# Fitting a minibinder to a SET domain methyltransferase

An aspartate sits just after a proline on one of this target's loops, placing a negative charge beside a small nonpolar surface. The target is a SET domain-containing protein-lysine N-methyltransferase from Bacteroidota, and the binder is a helical, 78-residue minibinder.

Target sequence: MSVTTLSATVLSGHYGFAEIHKLPDVNHHLLVSTKSFQPEETICTFGAKEIHAAPSRFTVQVNETQHIILQPEFLQYINHSCNPNAFFNTTTMELIALRAIVPGDEFTFFYPSTEWFMAEPFACRCGEANCIGTIKGAKELTKDVLKDYRLTDFIQRKVQQRND

Starting binder: GMSVEEMKEEFREALRELFESSISFRVLVRYLIKRFFGKAIRPPTPEEAFELFASLSPEDFRELFRLYRLWRKANGLD

The predicted pose of the binder on its target:
Amino acid sequence: MSVTTLSATVLSGHYGFAEIHKLPDVNHHLLVSTKSFQPEETICTFGAKEIHAAPSRFTVQVNETQHIILQPEFLQYINHSCNPNAFFNTTTMELIALRAIVPGDEFTFFYPSTEWFMAEPFACRCGEANCIGTIKGAKELTKDVLKDYRLTDFIQRKVQQRND
Amino acid sequence: GMSVEEMKEEFREALRELFESSISFRVLVRYLIKRFFGKAIRPPTPEEAFELFASLSPEDFRELFRLYRLWRKANGLD
Repeated sequence: MSVTTLSATVLSGHYGFAEIHKLPDVNHHLLVSTKSFQPEETICTFGAKEIHAAPSRFTVQVNETQHIILQPEFLQYINHSCNPNAFFNTTTMELIALRAIVPGDEFTFFYPSTEWFMAEPFACRCGEANCIGTIKGAKELTKDVLKDYRLTDFIQRKVQQRND
Repeated sequence: GMSVEEMKEEFREALRELFESSISFRVLVRYLIKRFFGKAIRPPTPEEAFELFASLSPEDFRELFRLYRLWRKANGLD
């Protein structure tokens, strides 16, 4: 294809299995699948372009002290959902499909699945029937909420050590 | 200009033509469902998508159509 011409929106990039879309009139980016994945299939491997001691809106937490800028960097465009279809496995460094994904699906993950503390909680607009309303780090979510989600080994350990 | 019924007919035809052939159009459709209905669903057919959108008030449908036309322009279709 002229891949930018056939599949492009106002802002797009082609990354083999994914495209970045920005709808006109909306200052919001989506990472969209161009391929099919089955549950538990590895979507891609990822790594750290940079390692930071503190979180930012662009980082994924991998352990108590390390927050990474993702490589490939376009993975930063994966938005939050309370009914996610993807999981960052920070032990294997693989992005895993949680359920079937087809071309046109937005990739999403549950942000508290990697983030222990979020300095800036936000109102969720995922539109899912099971939406939890306000997105906070796992530290501030109950075990009842968290039990429905796959969590990284790091987050799962932190939750298990916590006295609810 | 264009009446809501004329907008609906154009949008119905767009669904028939683009729903299965354009990833970008399917992204738009899901965005519109979330925008106007607050739901993250994937309608199974163009006809079911149209029936959902046709249930909108005339005012909401005009806004939907404006977004659709912006999408067309952004994708070089107009």

Every structure and binding effect described here was computed, not measured.

That aspartate, target D25, initially faced the binder's helix 4. Helix 2 lay against target L23, V32 and T34, while binder R30 and R42 formed salt bridges with target D105. A script made each design from the current lead, beginning with the starting binder. Residues below belong to the binder unless marked as the target's.

## Design 1

Consider L to F at position 28 and R to K at position 30, both in helix 2. L28 had no steady contact, while R30 paired with target D105. Relative to the starting binder, predicted affinity was lowered. No reliable pose emerged to show which replacement mattered.

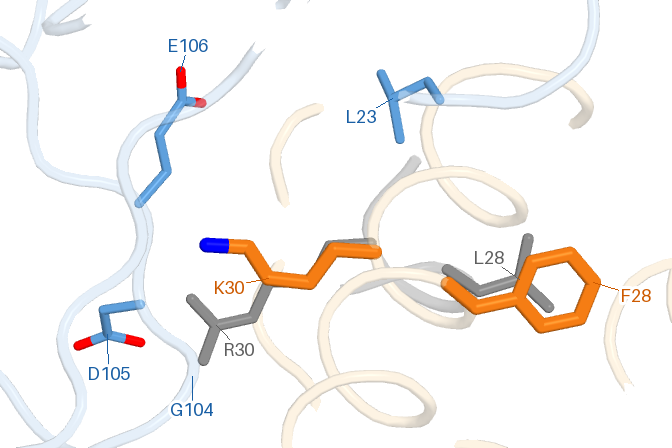
R to K at position 30 and L to F at position 28 with target L23 and D105, showing old side chains in gray, new ones in orange and target residues in blue. Dashes in these pictures mark polar contacts in a single prediction; some don't hold up in repeat predictions, and the text doesn't count them.

## Design 2

R to H at position 30 changed the same partner of target D105, and K to A at position 34 shortened a lysine that grazed target R125 and C126. As a result, much predicted affinity was lost. The binder could not be placed with confidence, leaving the cause open.

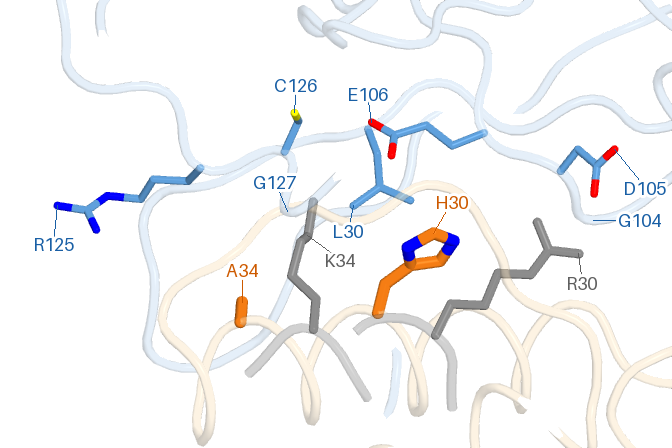
R to H at position 30 and K to A at position 34, with target D105, R125 and C126.

## Design 3

K to I at position 39 altered a loop residue that brushed target G127, and E to S at position 48 altered a helix 3 residue without steady contacts. Binding-wise, the variant was predicted to be improved, and it became the current lead, carrying both replacements forward.

Neither new residue gained a contact, but Y31 now rested against target P24 and hydrogen-bonded to target D25. The benefit may have come indirectly, through the seating of helix 2.

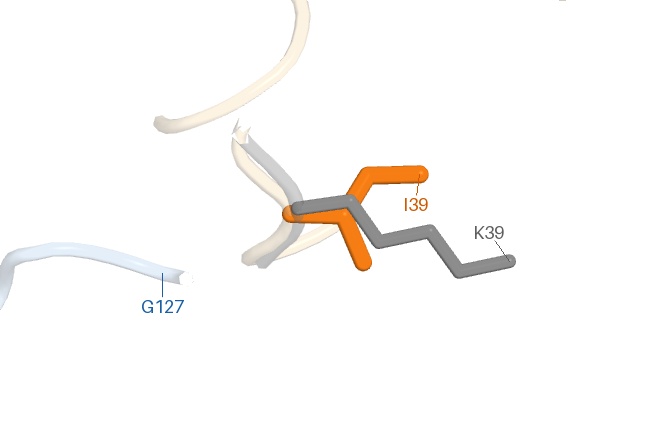
K to I at position 39, with target G127.

## Design 4

A to N at position 40 came with A to V at position 74. Loop residue A40 lay against target G127 and E128, sharing a backbone hydrogen bond with the glycine, while A74 in helix 4 had no steady partner. The model left the interface about as strong, and the current lead stayed.

N40 kept those contacts and added a hydrogen bond to target E128, which perhaps only replaced bonds to water.

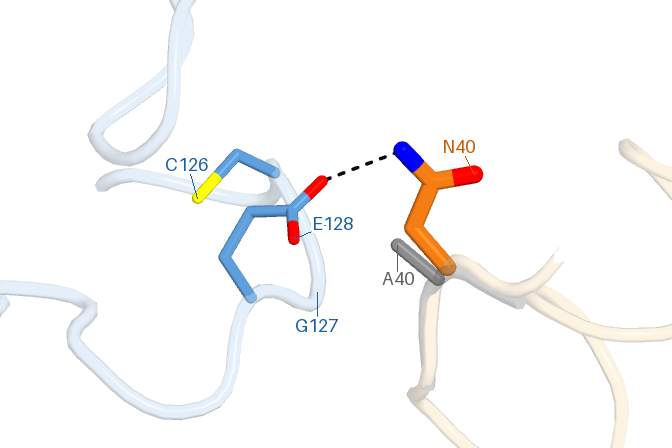
A to N at position 40, with target C126, G127 and E128.

## Design 5

R to A at position 30 replaced a partner of target D105, and E to D at position 63 shortened a helix 4 acid near the similarly charged target D25. The prediction suggested essentially unchanged binding, and neither was kept.

Neither new residue made steady contact. Either the salt bridge was dispensable, or relief from repulsion offset its loss.

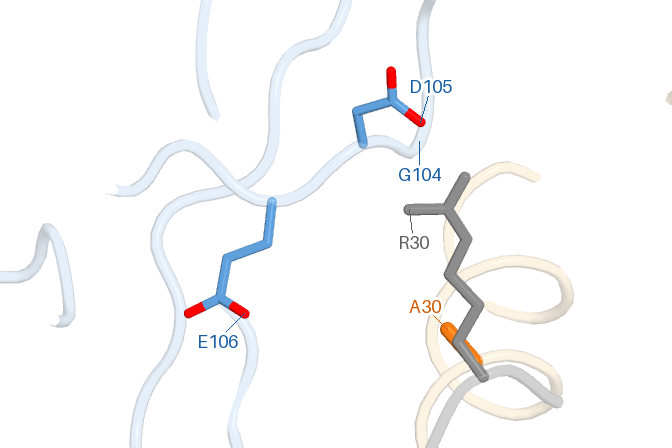
R to A at position 30, with target G104, D105 and E106.

## Design 6

S to H at position 24 and K to Q at position 34 changed two light contacts of helix 2, the first with target H21 and the second with target R125 through G127. I'd call the pair a heavy loser for predicted binding. There was no dependable pose, though histidine may have been too bulky for the serine's place.

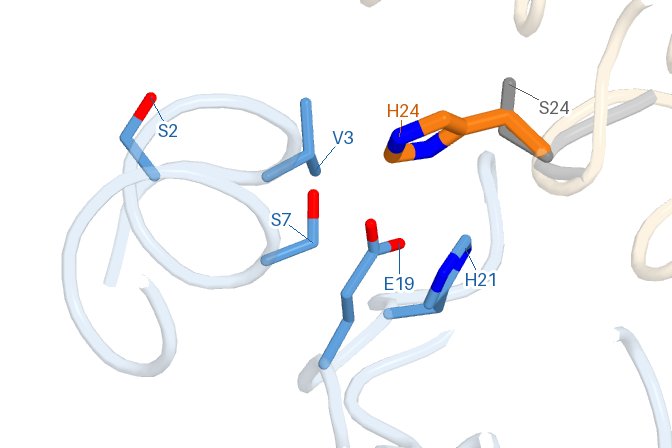
S to H at position 24, with target E19 and H21.

## Design 7

Consider F to Q at position 25, which had no steady contact, and R to G at position 30, which bridged to target D105. Predicted affinity fell below the current lead's.

The bridge vanished and the binder shifted, bringing I23 against target G104 and W71 against target P24. Flexible glycine, or the loss of phenylalanine's bulk, may have unsettled helix 2.

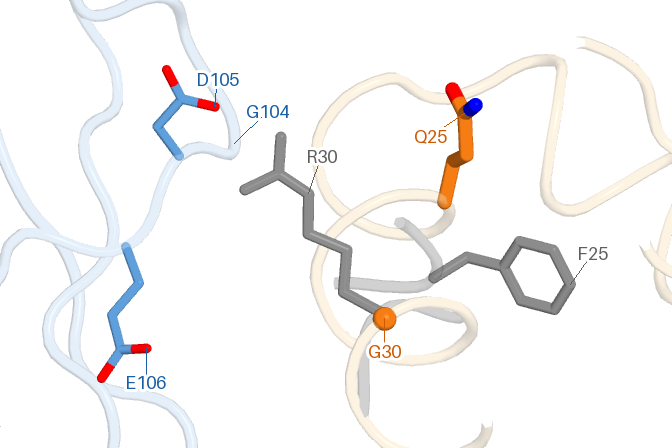
R to G at position 30 and F to Q at position 25, with target G104 and D105.

## Design 8

R to K at position 30 and I to K at position 39 changed the salt bridge to target D105 and the glancing contact with target G127. As a result, predicted affinity was lost.

K30 kept the bridge and hydrogen-bonded to the backbone of target G104, while K39 still brushed target G127. These contacts did not explain the decline.

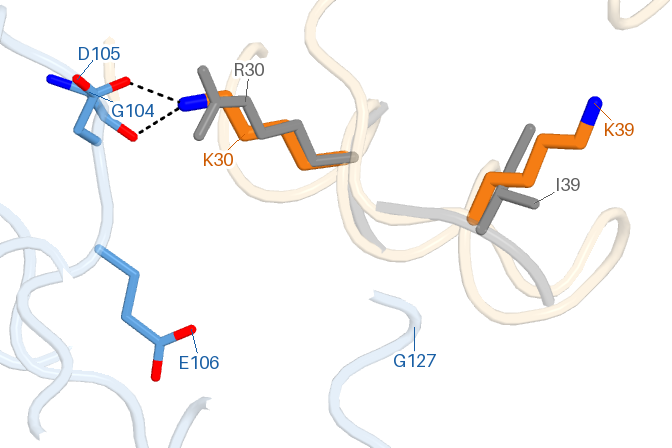
R to K at position 30 and I to K at position 39, with target G104, D105 and G127.

## Design 9

Y to M at position 31 came with A to Y at position 40. Y31 had touched target L23 and P24 and hydrogen-bonded to target D25, while A40 had nestled against target G127 and E128. In predicted binding, the variant was badly impaired.

No trustworthy pose remained. Methionine lacks tyrosine's ring and hydroxyl, and a ring at position 40 could crowd the backbone pairing, so either might have contributed.

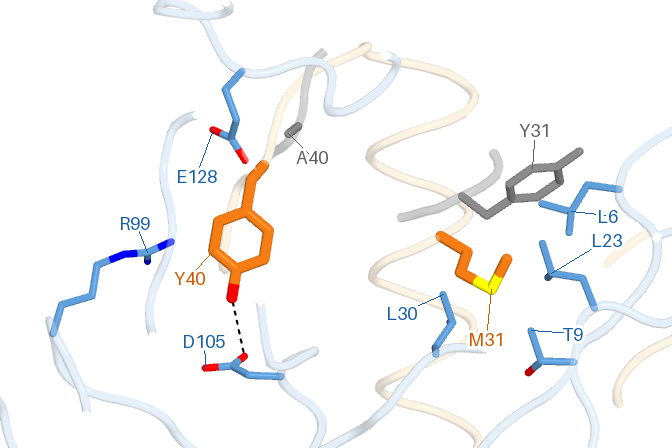
Y to M at position 31 and A to Y at position 40, with target L23, L30 and E128.

## Design 10

R to K at position 30, opposite target D105, was paired with A to L at position 49, a helix 3 site without steady contact. The model said this greatly weakened the interface, and it offered no firm placement. Leucine might have disturbed the binder's own packing, but its effect was not isolated.

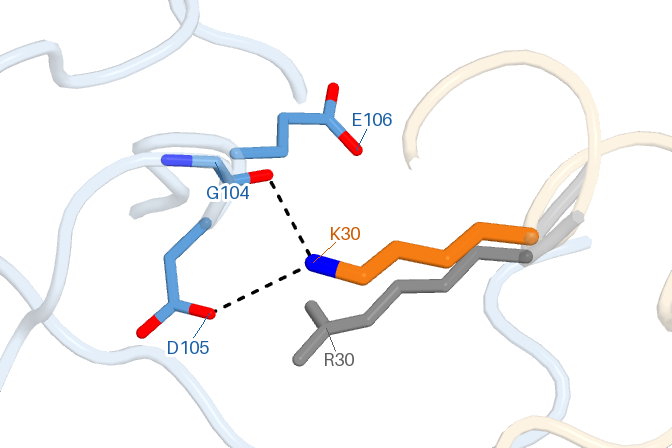
R to K at position 30, with target G104, D105 and E106.

## Design 11

V to L at position 27 enlarged a residue seated on target strand residues H21 and V32, and K to R at position 34 changed one skimming target R125 through G127. The calculation suggested far poorer binding. The pose was uncertain, but leucine's extra length may not have fitted against the strands.

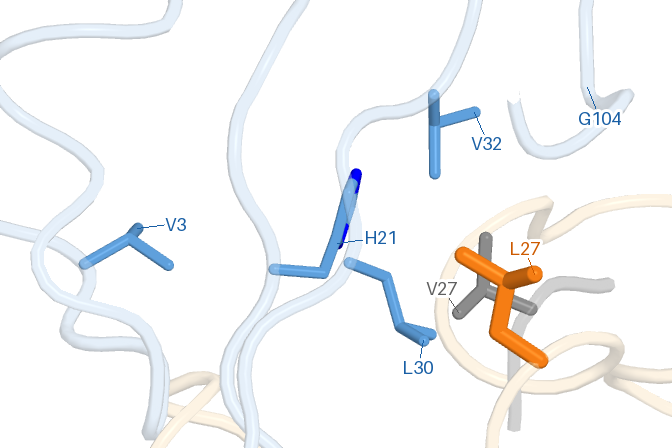
V to L at position 27, with target H21, L30 and V32.

## Design 12

S to M at position 24 accompanied V to W at position 27. S24 had grazed target H21, and V27 had rested on target H21 and V32. I'd call this a major loss for predicted binding.

Again no convincing pose emerged. Every design enlarging either position had fared much worse, suggesting little spare room, although none tested that alone.

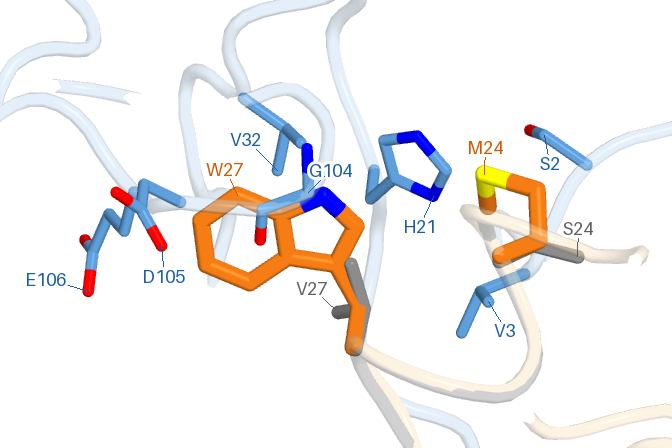
V to W at position 27 and S to M at position 24, laid onto the earlier design's pose, with target H21 and V32.

## Design 13

Consider R to K at position 30, the partner of target D105, with I to R at position 39, at the edge of target G127. Against the current lead, computed affinity was lowered.

K30 again held the bridge and bonded to the backbone of target G104, and R39 stayed peripheral. However, Y31 lost its hold on target P24 and D25, which may have contributed.

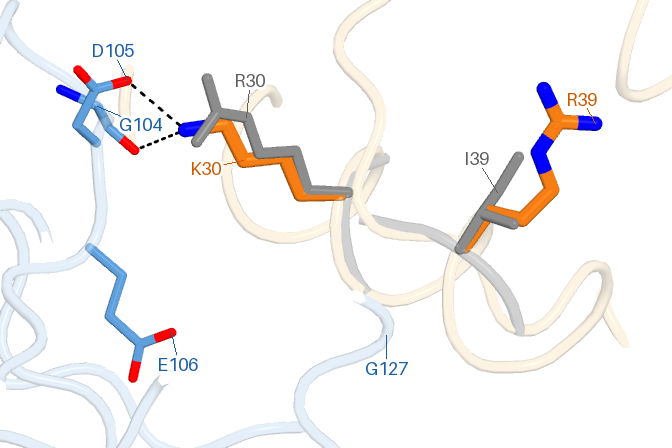
R to K at position 30 and I to R at position 39, with target G104, D105 and G127.

## Design 14

S to E at position 21 changed a helix 1 residue with no steady partner, and I to K at position 39 changed the one brushing target G127. Predicted affinity was neither gained nor lost, so the current lead stood.

Contacts at both positions stayed as they were. Lysine thus seemed tolerable at position 39, casting suspicion on K30 in design 8.

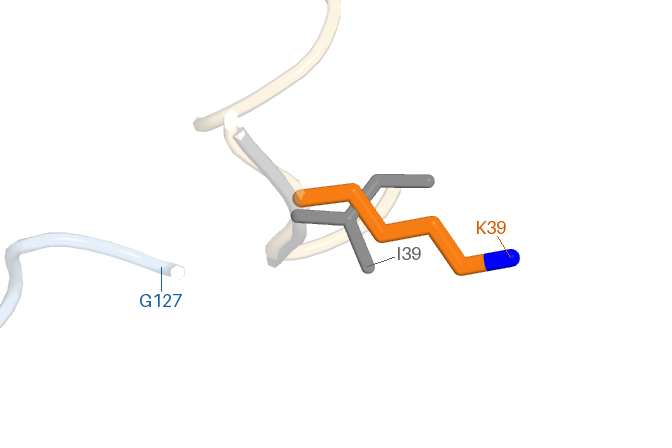
I to K at position 39, with target G127.

## Design 15

L to N at position 28 came with R to N at position 35. In the current lead, L28 leaned on target P24 and R35 formed a salt bridge with target D25. Binding-wise, the variant was predicted to be about unchanged, and it was not kept.

The binder shifted. N28 hydrogen-bonded to target T9, N35 met target L6, L67 met target S7, and Y31 traded target P24 and D25 for target T9. The new contacts apparently balanced the lost ones.

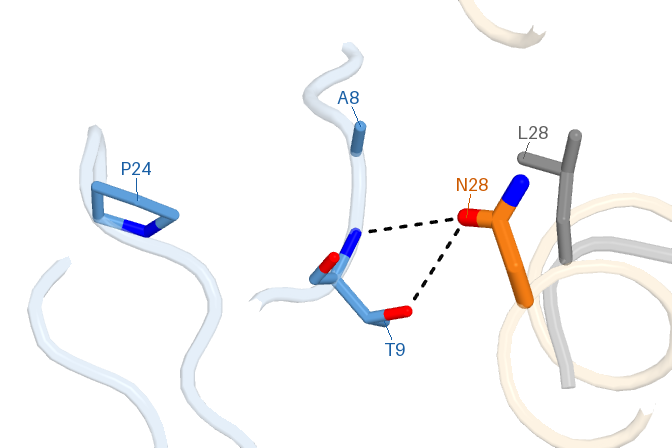
L to N at position 28, with target A8, T9 and P24.

## Design 16

I to S at position 23 and L to Q at position 28 replaced the side chains lying against target T34 and P24, respectively. The model reported a much weaker interface, without a settled pose. Losing both nonpolar contacts may have been too costly, even though design 15 had tolerated a polar residue at position 28.

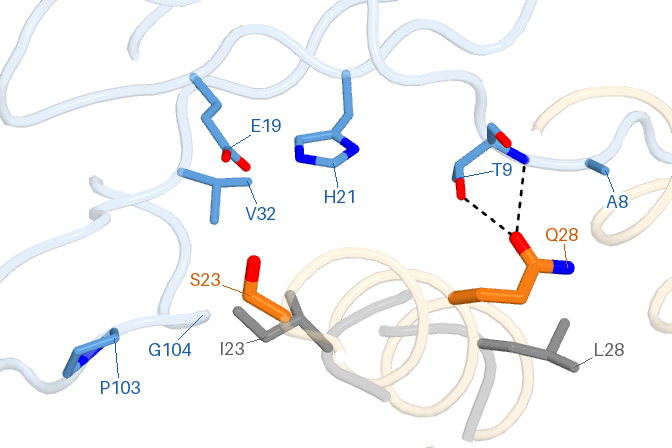
I to S at position 23 and L to Q at position 28, with target T9, H21 and V32.

## Design 17

S to T at position 55 changed a helix 3 residue without steady contact, and L to I at position 67 reshaped a helix 4 residue touching target D25. The prediction suggested far better binding, and this became the current lead.

I67 and L70 both lay against target P24 and D25, Y31 added packing against target D25, and E63 no longer sat near that acid. T55 made no steady contact. Isoleucine's different branching plausibly seated helix 4 better, though an indirect contribution from T55 could not be excluded.

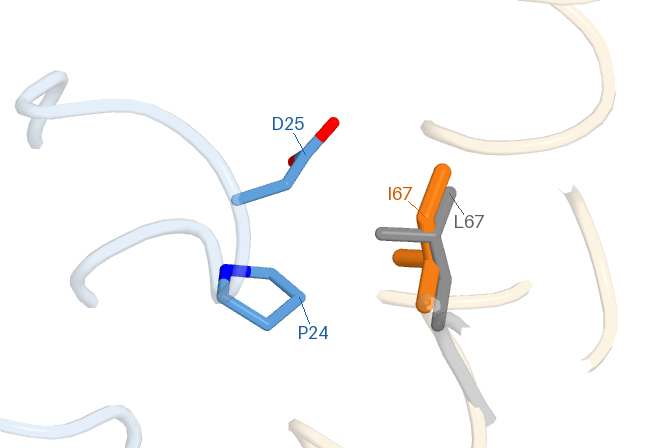
L to I at position 67, with target P24 and D25.

## Design 18

Y to N at position 31 came with A to H at position 74. Y31 had engaged target L23 and D25, and A74 now rested on target T5 and L6. I'd call the pair a big loser for predicted binding.

In a shifted pose, N31 only skimmed target M1, L23 and L30. H74 grazed target P24, while L28 and W71 lost their packing against it. Removing the aromatic ring, crowding position 74, or both probably unseated the binder.

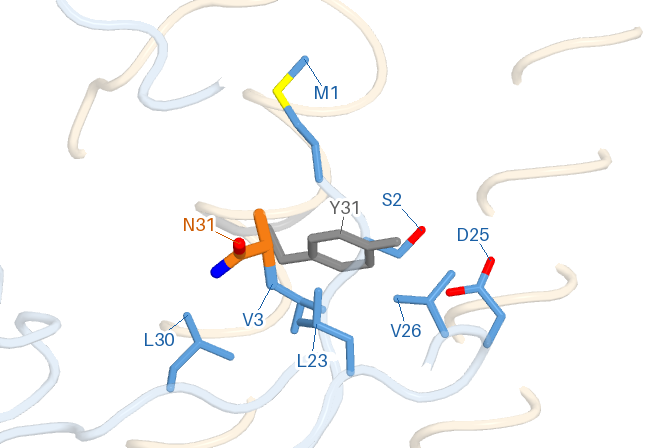
Y to N at position 31, with target M1, L23, D25 and L30.

## What this target wants from a binder

The best overall was design 17, predicted to bind far better than the start. It carried K to I at position 39, E to S at position 48, S to T at position 55 and L to I at position 67.

Final binder: GMSVEEMKEEFREALRELFESSISFRVLVRYLIKRFFGIAIRPPTPESAFELFATLSPEDFRELFRIYRLWRKANGLD

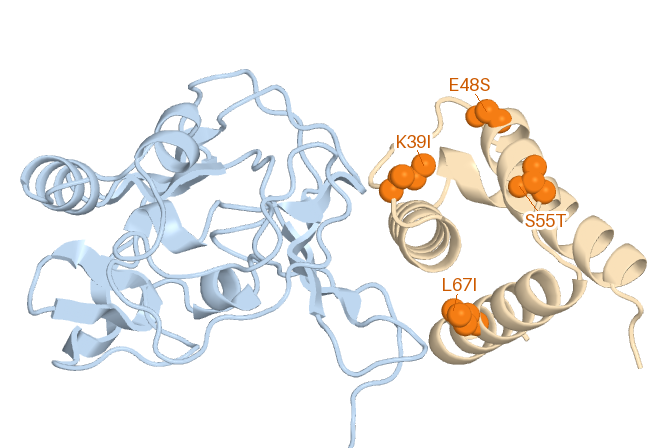
The final complex, with the target in pale blue, the binder in pale orange and side chains that differ from the start as orange spheres.

The predictions favored surrounding the target's L23, P24 and D25 loop. That meant tyrosine at position 31 for packing and a hydrogen bond, nonpolar L28, I67, L70 and W71 around the proline, and R35 opposite the aspartate. Elsewhere, the favored design set I23 and V27 on target T34 and V32, paired R30 and R42 with target D105, and joined the backbone at position 40 to target G127.

Because replacements came in pairs, the cautions are inferences. The predictions disfavored extra bulk at positions 24 and 27, loss of Y31, and polar residues at both 23 and 28. Arginine looked safest at position 30: alanine was tolerated once, but every design with lysine there fared worse, even when the salt bridge survived.